Client: What chemical problem does this site pose for an antibody?

Consultant: The target, a bacterial CheW-like domain-containing protein, presents greasy side chains interspersed with arginines and glutamates. A binder has to cover the hydrophobic parts while leaving nearby charges and backbone groups with partners or access to water. The structures and changes in binding discussed here all come from computation, and none is an experimental measurement.

Client: The target sequence is MLRELITFEVEGQVFGLDIMAIREIRAWSPTTRLPRVPSYVAGVVNLRGTVLPVIDLGARLGWRETEATPRHAIIVTQQGQRKRRRKAALLPAPE

The starting antibody Fv is VH: QVQLVQSGAEVKKPGASVKVSCKASGYISTYGHIHWVRQAPGQGLEWMGEIFLLNGSTNYNEKFKSRVTMTRDTSTSTVYMELSSLRSEDTAVYYCARSLYNRGMDLWGQGTTVTVSS VL: DIQMTQSPSSLSASVGDRVTITCRASQGIDHELAWYQQKPGKAPKLLIYSASSLATGVPSRFSGSGSGTDFTFTISSLQPEDIATYYCQQSFSLPLTFGQGTKLEIK

Consultant: Numbering runs sequentially along each chain. H: and L: mark the heavy and light chains, and residues without a prefix are the target's. Each design is compared with the best so far, called the parent sequence.

Client: Take serine in place of H:Phe52 with tyrosine in place of L:Glu32. The phenylalanine, in CDR-H2, lies along Ile22, Arg23, Glu24 and Ile25, and the glutamate, in CDR-L1, forms a salt bridge with Arg26.

Consultant: Predicted affinity is far lower, so the parent sequence stays. No reliable binding arrangement emerges. Giving up a broad hydrophobic contact and a charge pair together is probably too costly, though their shares cannot be separated.

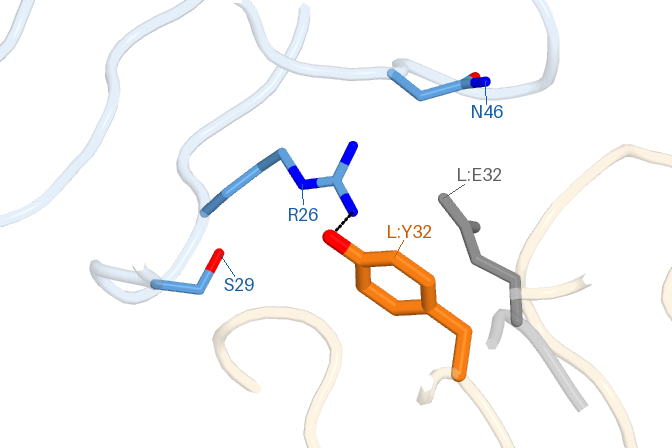
Tyrosine in place of L:Glu32 near Arg26, Ser29 and Asn46, with the old side chain gray, the new one orange and target residues blue. Dashes in these pictures mark polar contacts in a single prediction; the discussion ignores those that don't recur across predictions.

Client: What about serine in place of H:Tyr31 and phenylalanine in place of L:Leu94? The tyrosine, in CDR-H1, touches Ile6, Ile25 and Pro94 and hydrogen-bonds to the backbone of Pro94 and Glu95. The leucine, in CDR-L3, rests against Arg48.

Consultant: The pair is expected to enhance affinity, and both swaps are kept. H:Ser31 only grazes Ile25 and Pro94, while L:Phe94 meets Arg48. That arginine trades its salt bridge with H:Glu50 for hydrogen bonds to the backbone of L:Ser91 and L:Phe92. L:Phe92 loses a backbone bond to Gly49, and H:Tyr101 gains one to Ala27. The ring may seat Arg48 better, but this design alone cannot credit either swap.

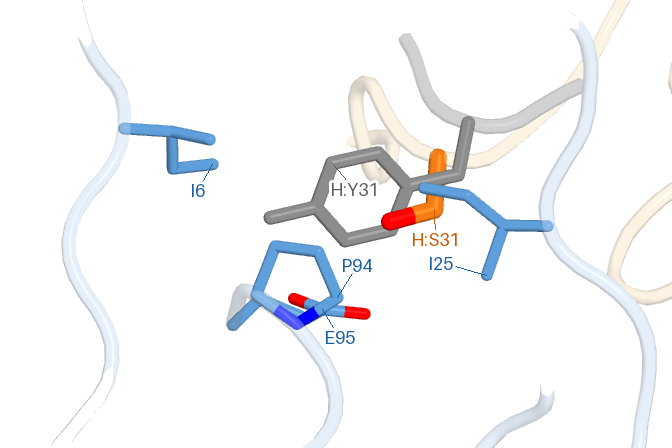
Serine in place of H:Tyr31, with Ile6, Ile25, Pro94 and Glu95.

Client: And threonine in place of H:Ser29, a CDR-H1 residue with no lasting target contact?

Consultant: Predicted affinity is essentially unchanged, and serine stays. Threonine brushes Glu95, while H:Tyr101 loses its backbone bond to Ala27. The position seems too peripheral for a methyl group to matter.

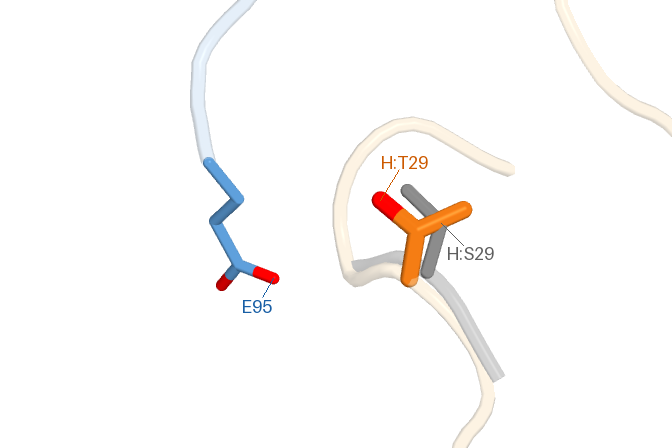
Threonine in place of H:Ser29, with Glu95.

Client: Suppose we put lysine in place of that same H:Ser29.

Consultant: The prediction is again level with the parent sequence, which stands. Lysine finds no stable partner, so its charge probably remains in water.

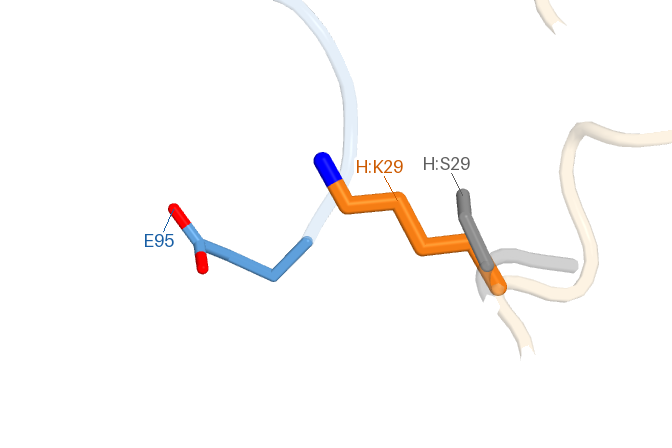
Lysine in place of H:Ser29, with Glu95.

Client: How about arginine in place of H:Thr30, the neighbor, which also lacks a regular contact?

Consultant: This is predicted to stabilize the complex and is carried forward. H:Arg30 forms a salt bridge with Glu4, on a target loop. Its long side chain apparently reaches an opposite charge without sacrificing an existing contact.

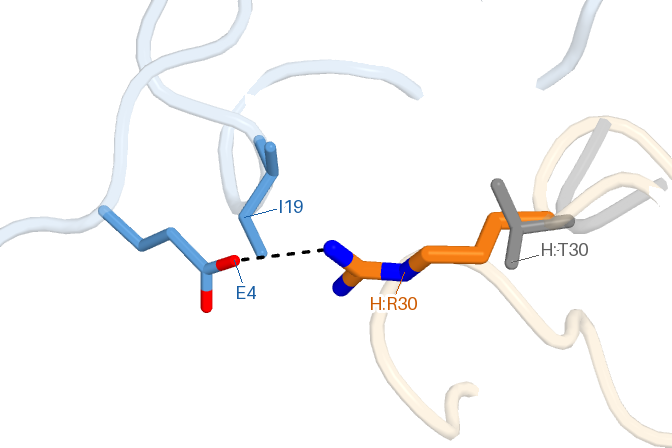
Arginine in place of H:Thr30, with Glu4 and Ile19.

Client: What happens with leucine in place of L:Phe94, restoring the original residue beside Arg48?

Consultant: Predicted affinity decreases, so phenylalanine remains. Leucine still touches Arg48, but the arginine loses its bonds to the backbone of L:Ser91 and L:Phe92, and its packing with L:Phe92. This isolates a benefit of phenylalanine, whose flat face likely positions the guanidinium group through a cation–pi interaction.

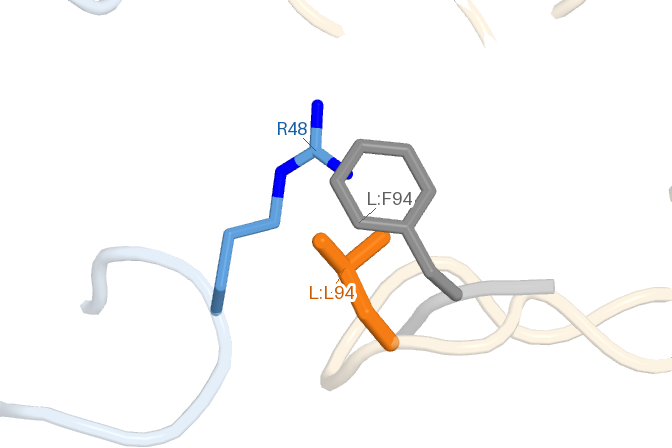
Leucine in place of L:Phe94, with Arg48.

Client: Then consider glutamate in place of L:Phe94, facing the same arginine.

Consultant: It is expected to reduce affinity and is dropped. Both L:Glu94 and H:Glu50 form salt bridges with Arg48, and the L:Phe92 backbone bonds to Asn46 and Gly49. Yet Arg48 loses the same contacts as with leucine. The charge pairs, which cost energy to strip of water, seem to be worth less than the arrangement the ring supports.

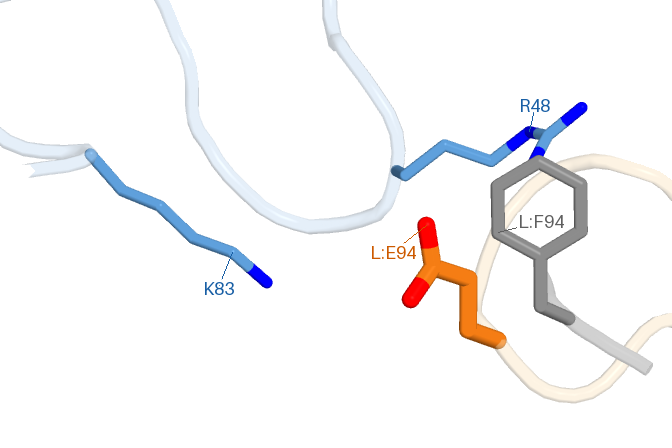
Glutamate in place of L:Phe94, with Arg48 and Lys83.

Client: Now take glutamate in place of H:Ser31 with phenylalanine in place of H:Tyr101. The serine touches Ile25, and the tyrosine, in CDR-H3, spans Ile25, Arg26, Ala27 and Ala93.

Consultant: Predicted affinity falls sharply, and neither swap survives. H:Glu31 lies against Ile25 and Pro94, and H:Phe101 no longer reaches Ala93. Elsewhere, H:Phe52 loses Glu24, H:Asn55 loses its packing with Ile19, and L:Phe92 loses its bond to Arg48. A carboxylate on a nonpolar surface could be responsible, as could the missing hydroxyl.

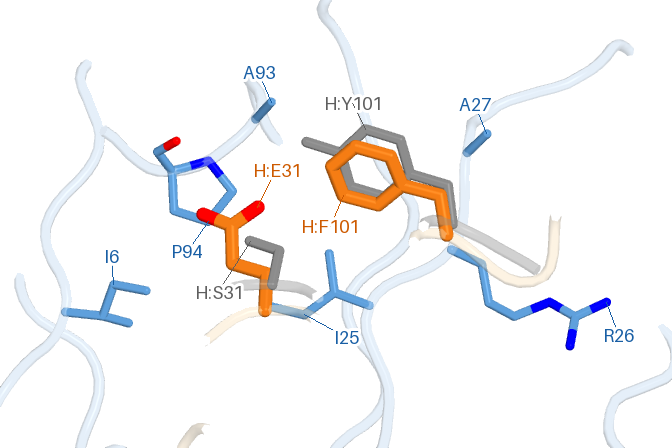
Glutamate in place of H:Ser31 and phenylalanine in place of H:Tyr101, with Ile25, Arg26, Ala27, Ala93 and Pro94.

Client: What of serine in place of H:Asn55 and tyrosine in place of L:Phe92? The asparagine, in CDR-H2, hydrogen-bonds to the backbone of Ile19 and Ile22 and touches Ile19 and Met20. The phenylalanine contacts Asn46, Arg48 and Gly49.

Consultant: Together they are predicted to destabilize the complex, so the parent sequence holds. H:Ser55 retains only Met20, and L:Tyr92 keeps Asn46 and Gly49 but loses Arg48. Serine is probably too short to reach the backbone, although either swap could account for the decline.

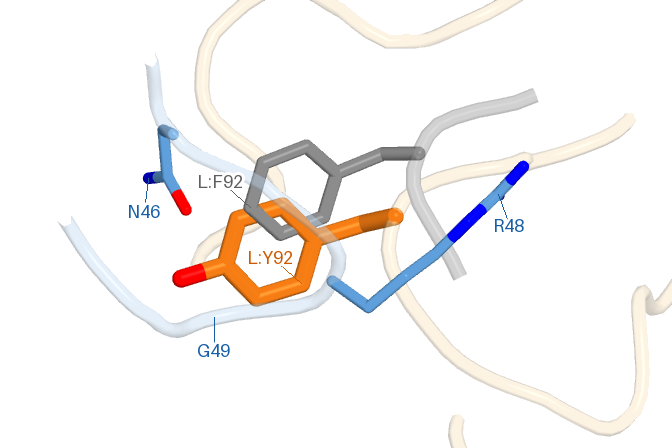
Tyrosine in place of L:Phe92, with Asn46, Arg48 and Gly49.

Client: How does tryptophan in place of H:Phe52 fare along the stretch from Ile22 to Ile25?

Consultant: Predicted affinity is much lower, and phenylalanine is retained. Tryptophan touches the same residues, so the contacts don't explain the loss. The larger ring may fit poorly in a space suited to phenylalanine.

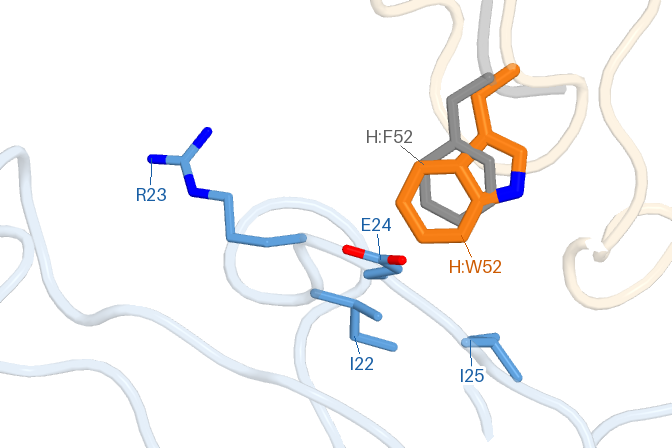
Tryptophan in place of H:Phe52, with Ile22, Arg23, Glu24 and Ile25.

Client: Consider tryptophan in place of L:Ser91 with asparagine in place of L:Phe94. The serine's backbone bonds to Arg48, and the ring lies against it.

Consultant: The combination is expected to reduce affinity and is set aside. L:Trp91 hardly reaches Arg48, while L:Asn94 touches it and forms a hydrogen bond. Arg48 returns to H:Glu50, and the L:Phe92 backbone switches to Asn46 and Gly49. This resembles the glutamate design, suggesting the missing ring matters, though tryptophan's bulk may contribute.

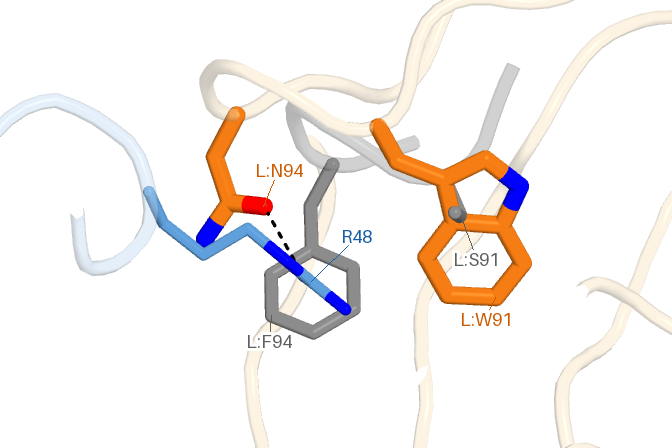
Tryptophan in place of L:Ser91 and asparagine in place of L:Phe94, with Arg48.

Client: And threonine in place of L:Ser93, which only skims Arg48?

Consultant: No appreciable change in affinity is predicted, so serine stays. Threonine makes the same marginal contact, and its extra methyl group presumably has little to do.

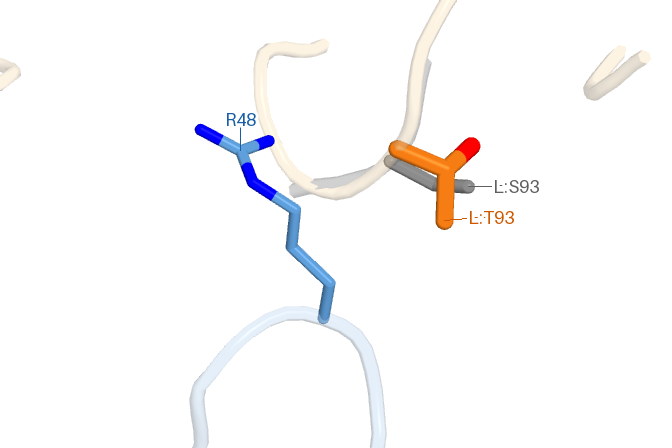
Threonine in place of L:Ser93, with Arg48.

Client: What about phenylalanine in place of H:Leu54 with valine in place of H:Tyr101? The leucine, in CDR-H2, meets Ile19 and Ile22, while the tyrosine covers Ile25 through Ala27 and Ala93.

Consultant: These are predicted to destabilize the complex severely, and both are discarded. The antibody has no dependable modelled placement. Valine probably cannot cover the tyrosine's surface, and phenylalanine may crowd its site, but neither effect is isolated.

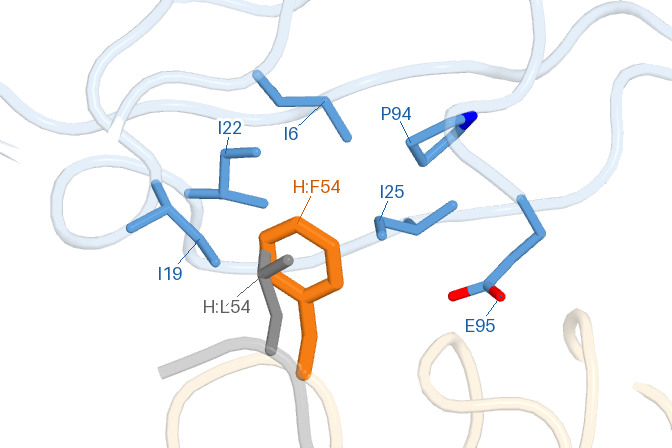
Phenylalanine in place of H:Leu54, with Ile6, Ile19, Ile22, Ile25 and Pro94.

Client: Take glutamate in place of H:Asn55, the residue bonded to the backbone of Ile19 and Ile22.

Consultant: Predicted affinity decreases steeply, so asparagine remains. Glutamate touches Ile19 and Met20 and gains a salt bridge with Arg23, but both backbone bonds disappear, and L:Phe92 loses Arg48. Asparagine's amide can donate hydrogen bonds to backbone carbonyls, which a carboxylate cannot do. The new charge pair seems a poor substitute.

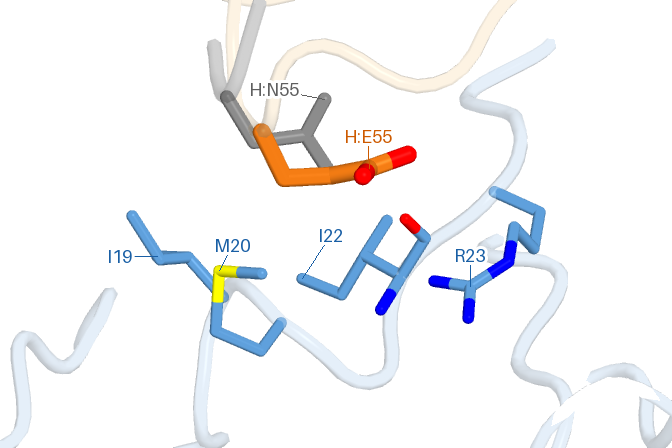
Glutamate in place of H:Asn55, with Ile19, Met20, Ile22 and Arg23.

Client: Suppose we combine leucine in place of H:Arg30 with isoleucine in place of H:Tyr101. One pairs with Glu4, and the other lies across Ile25, Arg26, Ala27 and Ala93.

Consultant: A large drop in affinity is predicted, leaving the parent sequence as it is. The modelled arrangement is too uncertain to read contacts from. Leucine cannot form the salt bridge and isoleucine lacks the broad ring, so both may contribute.

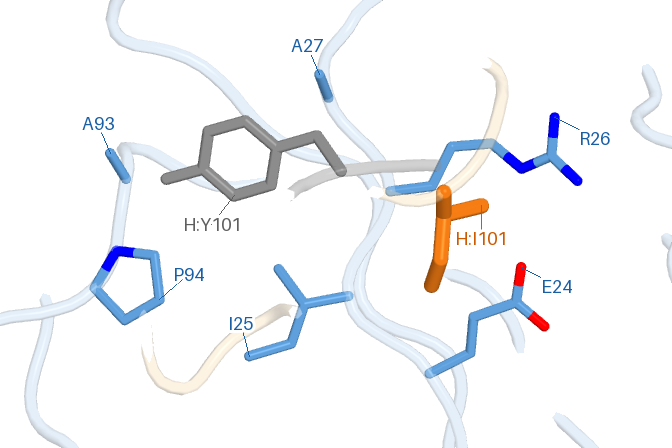
Isoleucine in place of H:Tyr101, with Ile25, Arg26, Ala27 and Ala93.

Client: How about isoleucine in place of H:Leu54, against Ile19 and Ile22?

Consultant: Predicted affinity increases, and isoleucine joins the parent sequence. It keeps Ile19 and exchanges Ile22 for Pro94. Since the two side chains are isomers, the gain likely comes from shape, with branching nearer the backbone suiting this hydrophobic patch.

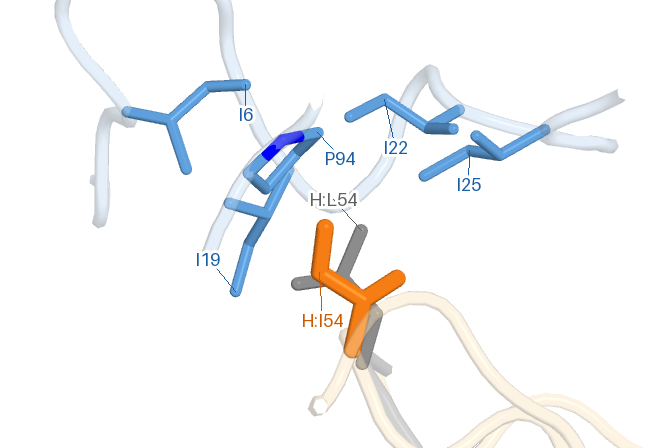
Isoleucine in place of H:Leu54, with Ile19, Ile22 and Pro94.

Client: Now consider tyrosine in place of H:Ile54 with isoleucine in place of H:Asn55. That changes the contact with Ile19 and Pro94, and the neighbor bonded to the backbone of Ile19 and Ile22.

Consultant: This is expected to reduce affinity greatly, and neither is adopted. No trustworthy docked arrangement results. Isoleucine's side chain cannot hydrogen-bond, and tyrosine may be too bulky, though the blame cannot be divided.

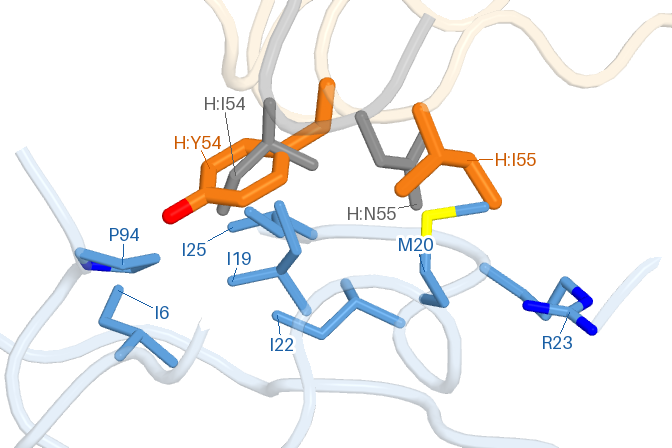
Tyrosine in place of H:Ile54 and isoleucine in place of H:Asn55, with Ile19, Met20, Ile22 and Pro94.

Client: What about arginine in place of H:Ser57 with glycine in place of L:Ser91? The first serine, in CDR-H2, has no persistent contact, and the second bonds to Arg48 through its backbone.

Consultant: Predicted affinity is higher, and both are kept. H:Arg57 lies against Arg23 despite their shared positive charge, L:Gly91 preserves the bond to Arg48, and H:Tyr101 regains its backbone bond to Ala27. Arginines can stack, and glycine may ease the loop's fit, but the source of the gain is unresolved.

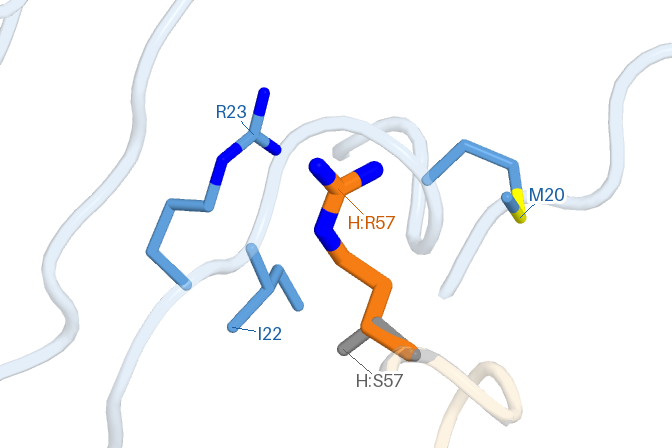
Arginine in place of H:Ser57, with Met20, Ile22 and Arg23.

Client: Which design is best overall?

Consultant: That last one, with far higher predicted affinity than the start. It carries H:Arg30, H:Ser31, H:Ile54, H:Arg57, L:Gly91 and L:Phe94, and its interface is modelled with confidence.

Its sequence is VH: QVQLVQSGAEVKKPGASVKVSCKASGYISRSGHIHWVRQAPGQGLEWMGEIFLINGRTNYNEKFKSRVTMTRDTSTSTVYMELSSLRSEDTAVYYCARSLYNRGMDLWGQGTTVTVSS VL: DIQMTQSPSSLSASVGDRVTITCRASQGIDHELAWYQQKPGKAPKLLIYSASSLATGVPSRFSGSGSGTDFTFTISSLQPEDIATYYCQQGFSFPLTFGQGTKLEIK

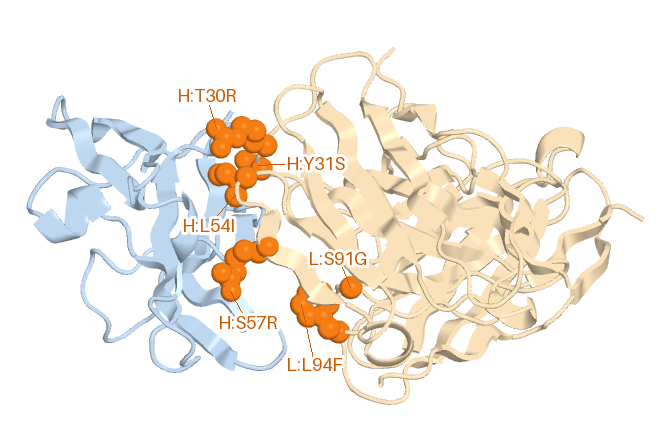
The whole final complex, with the target pale blue, the binder pale orange and side chains that differ from the start as orange spheres.

Client: So what does this target want from a binder?

Consultant: The predictions favor closely fitted hydrophobic side chains supported by backbone hydrogen bonds. That means phenylalanine at H:52 along Ile22 to Ile25, isoleucine at H:54 against Ile19 and Pro94, and asparagine at H:55 for the backbone of Ile19 and Ile22. Arg48 prefers phenylalanine at L:94 with the backbone of L:91 and L:92 nearby, and Glu4 offers a salt bridge to arginine at H:30.

H:Tyr101 across Ile25 to Ala27, L:Glu32 opposite Arg26 and L:Phe92 look worth preserving, although they change only in paired swaps. The same caution applies to H:Ser31, H:Arg57 and L:Gly91. H:29 and L:93 appear indifferent to the swaps tried. The predictions argue against enlarging the ring at H:52, removing the one at L:94, or trading backbone hydrogen bonds for a salt bridge to Arg23 or Arg48.